The binder covered a mostly helical surface of a bacterial DUF982 domain-containing protein, where exposed aromatic and aliphatic side chains lay among charged and polar ones and short loops formed the rim. The binder was a nanobody, which presents three variable loops: CDR1, CDR2 and CDR3.

Target sequence: MPPKYPNIPVQLTGHDSNAFMILGLCQRAAKDAGLSQQEIDAFYQEATSGDHDHLIQTAIRWFSCE

Starting nanobody: QVQLQESGGGLVQPGGSLRLSCAASGSISSIAEIGWYRQTPGNQRELVATITSKGLTDYADSLKGRFTISRENAENTVYLQMNSLKPEDTAIYYCKYDSFDRDYDEYEYWGQGTQVTVSS

The predicted pose of the binder on its target:
């Protein structure tokens, strides 16, 4: 399945266990790409609605992650 | 504009337990992460545990199972429960508040530190 925003790259650094940093990287990439604050907030709410694995999968579902 | 008040350190025998508290006050962000780090003389601060505002936790691998981080639902107070303490856990334990601003630039605040001493 392609991500919701395949044109927004997010470079995961290999700190997959650092949920806080993953959230920050994704939200920054979304803001830099011009997504509305409403969309950025929607990402945050979805990403934080479950465990760490859910957060990772949400990031991959929304953005083009490396 | 964030203040961190640490408490709960002290002297304990090996195998004992301590609970550290970190109370954050001021302009607290809803996306903040609060955590505990520790430092021995001559070494860099090392991660112990972190918790996000939504309750996601992270631990140093070697401490998982002995240390538990938690937070009060309605407060910005974070606890570190330390069980089965060993002499190598002796260190200054620091609370760290970490967040992102409107441009998603990271900023942080540190507490003053609390001494934990584990000796036979």
């Amino acid at each position: 399945m392609p991500p919701k925003y395949p044109n927004i790259p997010v470079q995961l650094t290999g700190h997959d266990s650092n949920a806080f940093m993953i959230l920050g990287l994704c939200q920054r990439a979304a803001k830099d790409a011009g997504l509305s604050q409403q969309e950025i907030d929607a990402f945050y709410q979805e990403a934080t609605s479950g465990d760490h694995d859910h957060l990772i999968q949400t990031a991959i579902r929304w953005f083009s992650c490396e | 504009q964030v203040q961190l008040q640490e408490s709960g350190g002290g002297l304990v025998q090996p195998g004992g337990s301590l609970r550290l508290s970190c109370a954050a006050s001021g302009s607290i962000s809803s996306i903040a992460e609060i955590g505990w780090y520790r430092q021995t003389p001559g070494n860099q601060r090392e991660l112990v545990a972190t918790i996000t505002s939504k309750g996601l936790t992270d631990y140093a691998d070697s401490l998982k199972g002995r240390f538990t981080i938690s937070r009060e639902n309605a407060e910005n107070t974070v606890y570190l429960q330390m069980n089965s303490l060993k002499p190598e856990d002796t260190a200054i334990y620091y609370c760290k508040y970490d967040s992102f601003d409107r441009d998603y630039d990271e900023y942080e605040y540190w507490g003053q530190g609390t001494q934990v001493t584990v000796s036979s």

Residues are numbered sequentially along each chain, not by an antibody scheme. All structures and effects described here are computed predictions, and none was checked by experiment. Each step mutated the incumbent, the best binder so far, and was compared with it.

The first step made four CDR3 mutations: Asp98→Glu, Ser99→Lys, Asp103→Lys and Glu106→Met. Asp98 and Glu106 had rested on the target's Phe20, Ser99 had grazed it, and Asp103 had brushed the target's Arg28 and Lys31. Predicted binding was about the same, and the starting design stayed. Met106 reached the target's Met21 as well as Phe20, but the salt bridge from binder Asp105 to target Arg28 disappeared, as did two contacts with target Tyr44. Gains and losses may have cancelled.

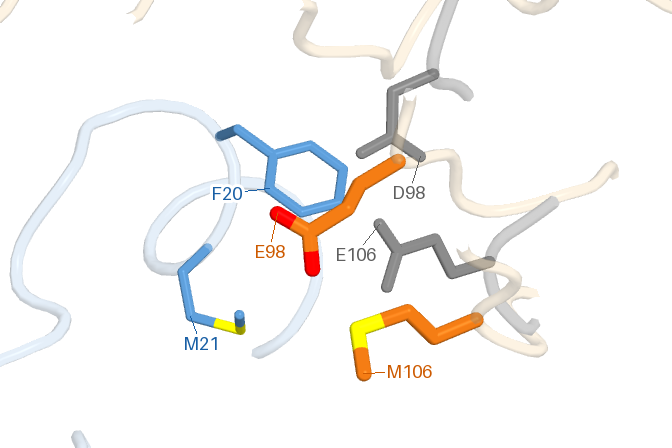
Glu106→Met and Asp98→Glu beside target Phe20 and Met21, with old side chains gray, new ones orange and target residues blue. Each close-up shows one of several predicted models, with close polar atoms joined by dashes; some don't hold up in repeat predictions, and the text doesn't count them.

Step two combined Ser30→Asn in CDR1 with Phe100→Leu, Tyr104→Arg and Glu106→Tyr in CDR3. Ser30 had skimmed the target's Tyr44, and Phe100 had covered its Phe20, Met21 and Gly24. Tyr104 had lain along the target's Gln27, Arg28 and Lys31, hydrogen-bonding to Gln37. With no real change in predicted binding, the set was dropped. The binder shifted, Arg104 formed a salt bridge with target Asp41, and Leu100 and Tyr106 both touched Phe20. The new pose apparently traded one set of contacts for a comparable one.

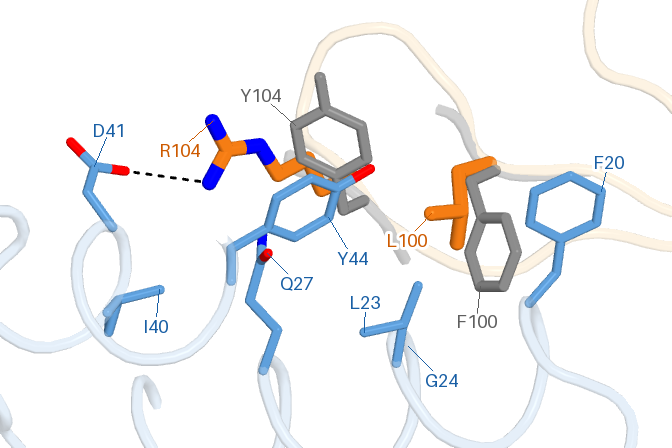
Tyr104→Arg and Phe100→Leu near target Phe20, Gln27 and Asp41, with the old binder laid onto the new pose.

Next came Ser30→Pro, Leu56→Tyr, Asp103→Thr and Glu106→Met. Leu56, in CDR2, had leaned on the target's Asp51, and Glu106 on its Phe20; the other two had made only glancing contact. Predicted binding was weaker, and the variant was discarded. It could not be placed reliably, so contacts offered no explanation, although proline may have constrained CDR1.

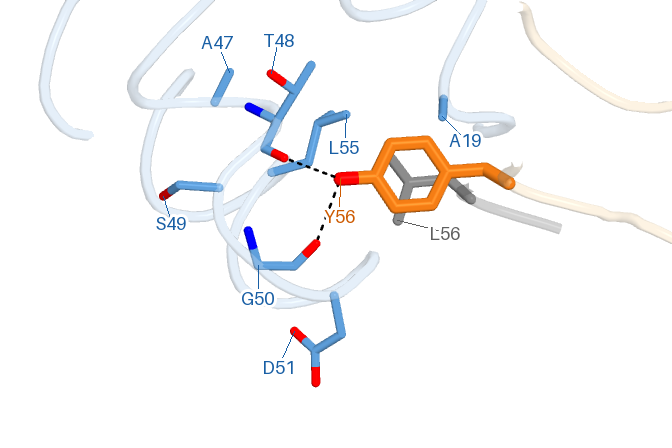
Leu56→Tyr near target Ala19, Thr48 and Asp51.

Step four introduced Ile31→Leu, Leu56→Ile, Asp103→Trp and Tyr104→Trp. Ile31, in CDR1, had sat against the target's Tyr44, Leu56 against its Asp51, and the CDR3 pair by its Arg28 and Lys31. The incumbent stayed, since the variant's predicted binding was weaker. Its position on the target was uncertain. Adjacent tryptophans might have crowded the loop, but no mutation could be singled out.

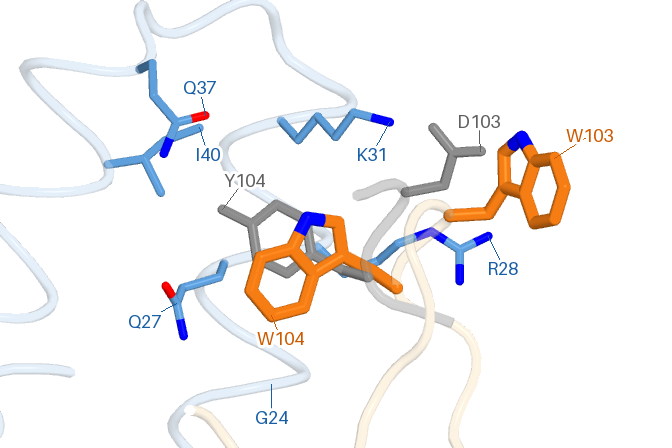
Tyr104→Trp and Asp103→Trp near target Gln27, Arg28 and Lys31.

In step five, Asp98→Glu alone lengthened an acidic side chain lying on the target's Phe20. Predicted binding hardly moved, and the mutation was not kept. Glu98 touched the same ring, while binder Ser53 and Lys54 lost their hold on target Tyr44. The extra methylene seemed to find nothing new to bind.

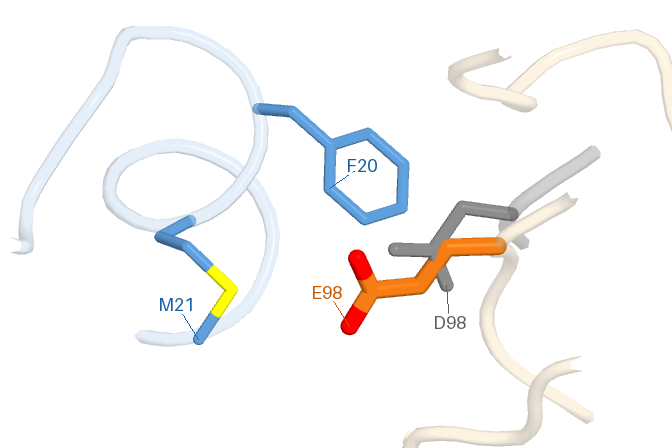
Asp98→Glu beside target Phe20 and Met21.

Ala32→Ile, Lys54→Leu, Leu56→Gly and Asp103→Glu formed step six. In CDR2, Lys54 had stretched across the target's Tyr44 and Thr48, and Leu56 had met its Asp51. Ala32 in CDR1 had only grazed target Phe20, and Asp103 was similarly peripheral. This rejected variant had weaker predicted binding and no dependable pose. Removing the side chain at 56 plausibly cost packing, though the other mutations could have contributed.

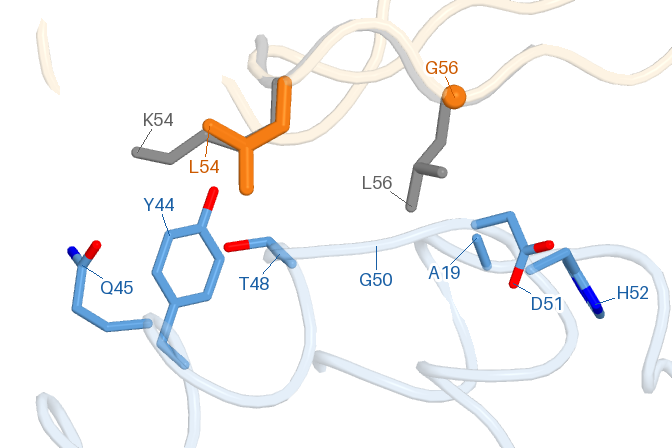
Lys54→Leu and Leu56→Gly near target Tyr44, Thr48 and Asp51, with the variant laid onto the earlier pose.

Step seven tried Ile31→Ala, Glu33→Gln, Leu56→Phe and Asp98→Pro. Glu33, in CDR1, and Asp98 had both touched the target's Phe20, while Ile31 and Leu56 had met its Tyr44 and Asp51, respectively. Binding was predicted to be weaker, so nothing was retained. No trustworthy complex emerged to show why, though alanine would offer Tyr44 less surface than isoleucine.

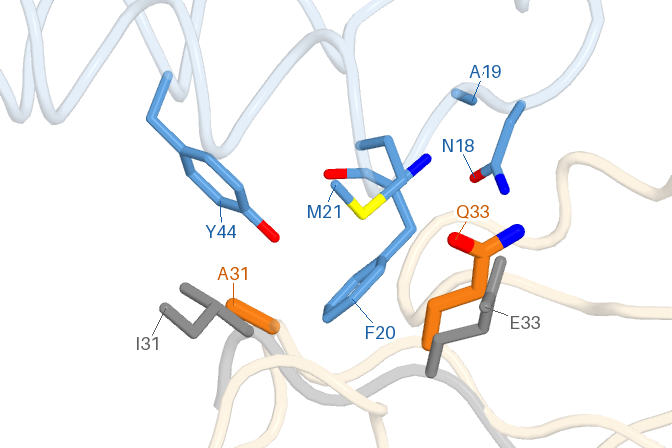
Glu33→Gln and Ile31→Ala near target Phe20 and Tyr44, with the variant laid onto the earlier pose.

Step eight brought Ile31→Tyr, Glu33→Ala, Asp98→Glu and Tyr104→Leu, altering the binder's contacts with target Tyr44, Phe20 and the stretch from Gln27 to Gln37. Predicted binding stayed roughly level, leaving the incumbent in place. Tyr31 kept the packing on Tyr44 and added a hydrogen bond to target Asp41, and binder Asp58 gained hydrogen bonds too. Leu104 still lay along Gln27, Arg28 and Lys31 but could not hydrogen-bond to Gln37, which perhaps offset those gains.

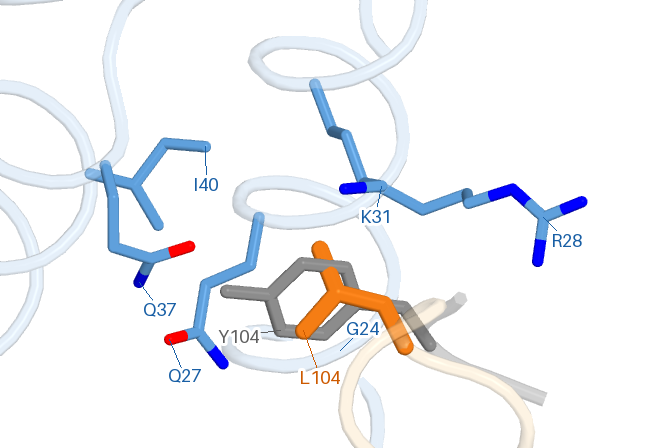
Tyr104→Leu beside target Gln27, Arg28, Lys31 and Gln37.

Step nine isolated Glu33→Ala, trimming a charged neighbor of the target's Phe20. Predicted binding was essentially unchanged, and the mutation was set aside. Ala33 still touched the ring, and CDR2 gained packing on the target's Asn18, Ala19 and Phe20 while losing its hydrogen bond to Tyr44. The carboxylate at 33 appeared dispensable.

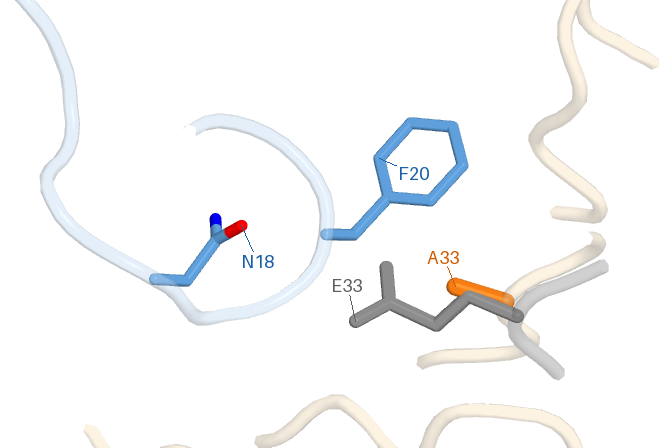
Glu33→Ala beside target Asn18 and Phe20.

Step ten joined Glu33→Ser to three CDR2 mutations: Ser53→Gly, Gly55→Lys and Leu56→Ile. Glu33 had touched target Phe20, Ser53 had hydrogen-bonded to target Tyr44, Gly55 had lacked a steady partner, and Leu56 had met target Asp51. Predicted binding was stronger, and all four entered the new incumbent. Ile56 now nestled among the target's Ala19, Thr48 and His52, and binder Asp58 hydrogen-bonded to His52 and the Ala19 backbone. Neither Gly53 nor Lys55 held a steady contact. A better-seated CDR2 may have outweighed the lost Ser53 bond, but the credit belonged to the set.

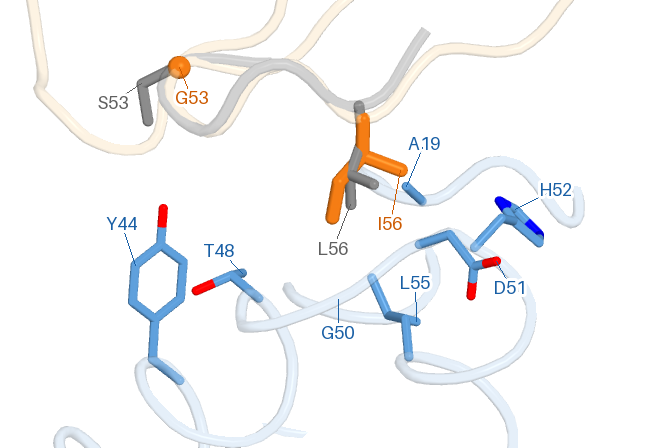
Leu56→Ile and Ser53→Gly near target Ala19, Tyr44, Thr48 and His52.

Thr50→Gln, Thr52→Ile, Asp98→Glu and Tyr104→Asp followed. In CDR2, Thr50 had lacked a steady contact and Thr52 had brushed the target's Ala19 and Phe20. Asp98 had still lain on Phe20, and Tyr104 along target Gln27, Arg28 and Lys31. The variant about matched the incumbent in predicted binding and was not adopted. Ile52 packed against the target's Ala19, Phe20 and Leu23, whereas Asp104 hydrogen-bonded to Gln27 and touched Arg28 but gave up Lys31 and Gln37. A gain in one loop may have been spent in the other.

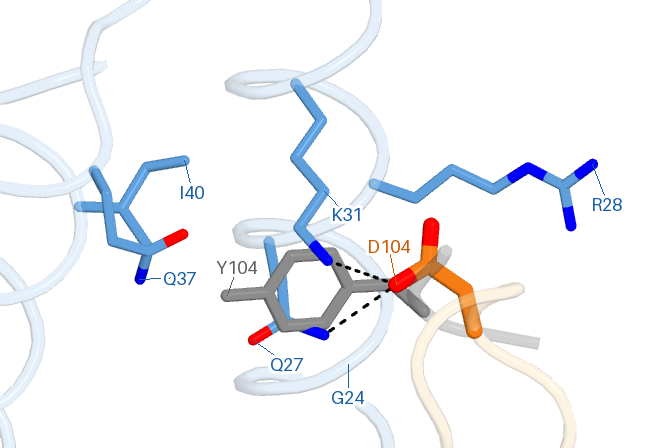
Tyr104→Asp near target Gln27, Arg28 and Lys31.

Step twelve made Ile56→Val, Asp58→Pro, Asp103→Glu and Tyr104→Trp. Ile56 and Asp58 had held CDR2 against the target's Ala19 and His52, while the other two had faced its Arg28 and Lys31. Predicted binding became much weaker, and the variant was abandoned. No reliable pose was found. Proline could not have made Asp58's hydrogen bonds and tryptophan lacked Tyr104's hydroxyl, so both loops may have suffered.

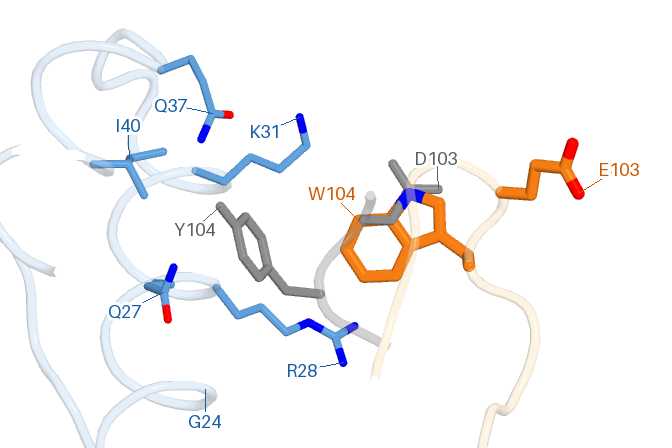
Tyr104→Trp and Asp103→Glu near target Arg28, Lys31 and Gln37, with the variant laid onto the earlier pose.

Step thirteen tested Thr52→Ile alone, where threonine had only skimmed the target's Ala19 and Phe20. The result was stronger predicted binding, and the mutation was carried forward. Ile52 packed on both residues and on target Leu23. Binder Lys55 reached target Gly50 and binder Ile56 reached target Asp51 and Leu55, although some other CDR2 contacts lapsed. Isoleucine branches like threonine but replaces its hydroxyl with hydrocarbon, which likely suited this nonpolar patch. The companion mutations in step eleven had apparently masked the benefit.

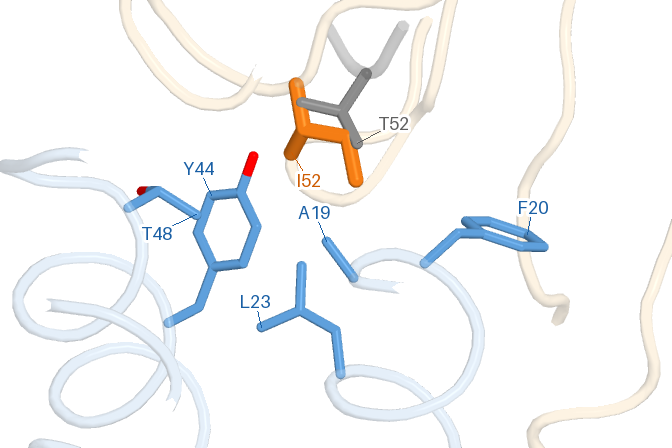
Thr52→Ile beside target Ala19, Phe20 and Leu23.

Step fourteen comprised Ser33→Asn, Ile52→Thr, Asp98→Glu and Tyr104→Gly. The first three positions had surrounded the target's Phe20, and Tyr104 had by now covered its Ile40 as well as Gln27, Arg28 and Lys31. Far weaker predicted binding ruled the variant out, and its placement was uncertain. Undoing Ile52 while stripping the side chain from 104 probably removed packing at two separate sites.

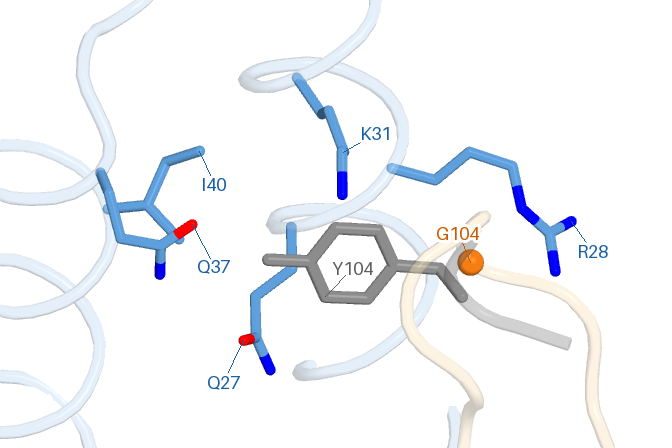
Tyr104→Gly near target Gln27, Arg28, Lys31 and Ile40.

Step fifteen made Lys55→His, Asp58→Ala, Arg102→Phe and Asp103→Gly. In the incumbent, Lys55 had lain on the target's Gly50 and Asp51, and Asp58 had only brushed its Ser17. In CDR3, Arg102 had grazed the target's Lys31, with which Asp103 had formed a salt bridge. Binding was predicted to be much weaker, and the incumbent stood. Without a credible pose the cause stayed open, though losing the salt bridge was a candidate.

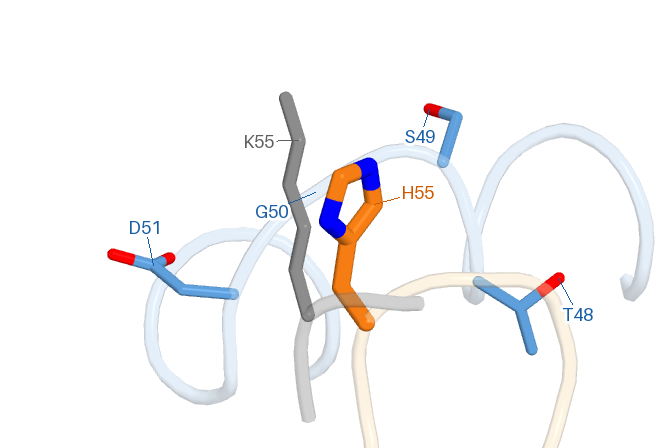
Lys55→His near target Ser49, Gly50 and Asp51.

Ser30→Gly, Ile56→Leu, Ser99→Phe and Tyr104→Phe made up step sixteen. Ser30 had formed a backbone hydrogen bond with target Tyr44, and Ile56 had contacted the target's Thr48, Asp51, His52 and Leu55. Ser99 had grazed target Phe20, and Tyr104 had spanned target Gln27, Arg28, Lys31 and Ile40. Predicted binding came out weaker, so these were dropped. Leu56 kept its partners and added target Ala19, and Phe99 scarcely met Phe20. Gly30 lost the hydrogen bond and Phe104 no longer reached Ile40, losses that may have outweighed the added packing.

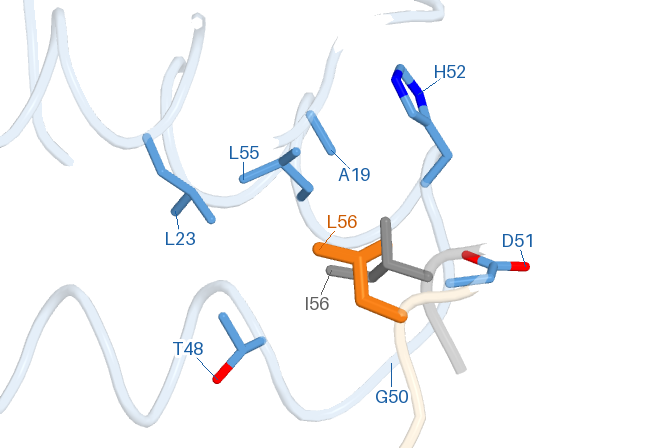
Ile56→Leu among target Ala19, Thr48, Asp51, His52 and Leu55.

Step seventeen combined Ile31→Tyr, Ala32→Asn, Ser99→Ala and Glu106→Ile. Ile31 had rested on the target's Tyr44, which Ala32 had brushed, while Glu106 had rested on its Phe20, which Ser99 had brushed. Predicted binding was much stronger, and this variant became the incumbent. Tyr31 packed on Tyr44 and hydrogen-bonded to target Asp41, Ile106 put hydrocarbon in place of a charge beside Phe20, and Asn32 and Ala99 remained marginal. Both main changes made chemical sense, but neither was isolated, and Tyr31 had brought no net gain among different companions in step eight.

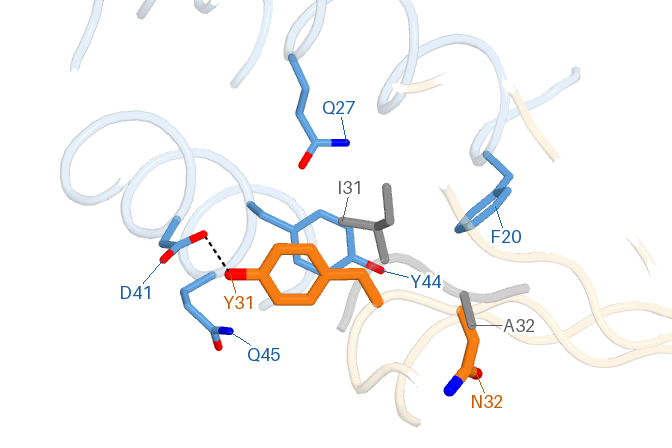
Ile31→Tyr and Ala32→Asn near target Phe20, Asp41 and Tyr44.

In step eighteen, Phe100→Tyr added a hydroxyl to a ring that had lain on the target's Phe20, Leu23 and Gly24. Predicted binding was far weaker, and phenylalanine was retained. Tyr100 hydrogen-bonded to the Phe20 backbone but lost Leu23, and binder Tyr104 lost target Ile40. Accommodating a polar group in this nonpolar site probably disturbed more packing than the new bond repaid.

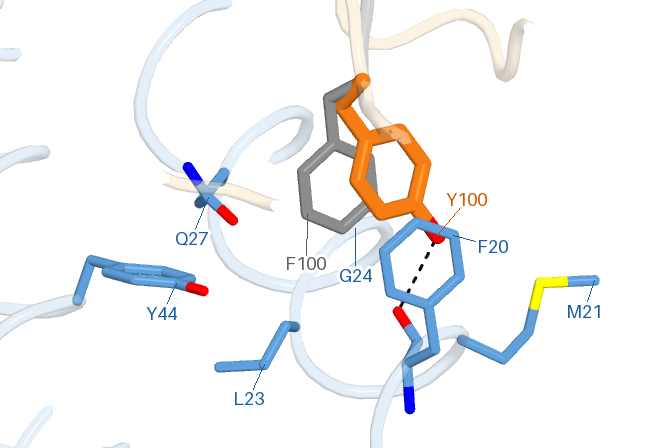
Phe100→Tyr beside target Phe20, Leu23 and Gly24.

The best design overall was the one from step seventeen, which also carried the mutations of steps ten and thirteen. Its interface was modelled with confidence, and its predicted binding was far stronger than that of the starting nanobody.

Final nanobody: QVQLQESGGGLVQPGGSLRLSCAASGSISSYNSIGWYRQTPGNQRELVATIIGKKITDYADSLKGRFTISRENAENTVYLQMNSLKPEDTAIYYCKYDAFDRDYDIYEYWGQGTQVTVSS

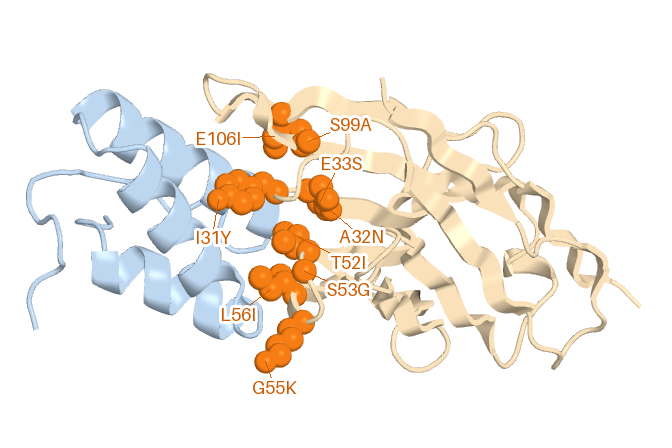
The final complex, with the target pale blue, the binder pale orange and side chains that differ from the start shown as orange spheres.

The predictions favored, above all, nonpolar packing around the target's Ala19, Phe20, Leu23 and Gly24. The binder's Ile52 and Phe100 supplied it, and single mutations supported both. Ile106, Asp98 and a small residue at 33 completed the surroundings of Phe20.

At the edges, where the evidence came from combined mutations, the predictions favored mixed chemistry. Binder Tyr31 served the target's Tyr44 and Asp41, an aliphatic residue at 56 met its Thr48, Asp51, His52 and Leu55, and binder Lys55 bonded to the backbone of target Ser49. Binder Asp103 and Asp105 paired with the target's Lys31 and Arg28, while Tyr104 lay across that helix and hydrogen-bonded to target Gln37. Leucine, arginine and aspartate at 104 were tolerated in combinations, but none brought a gain.

The clearest thing to avoid was a hydroxyl at binder position 100 or 52. More tentatively, the predictions disfavored tryptophan or glycine at 104, aromatics or glycine at 56, and new prolines in the binding loops, all of which appeared only in combinations with weaker predicted binding.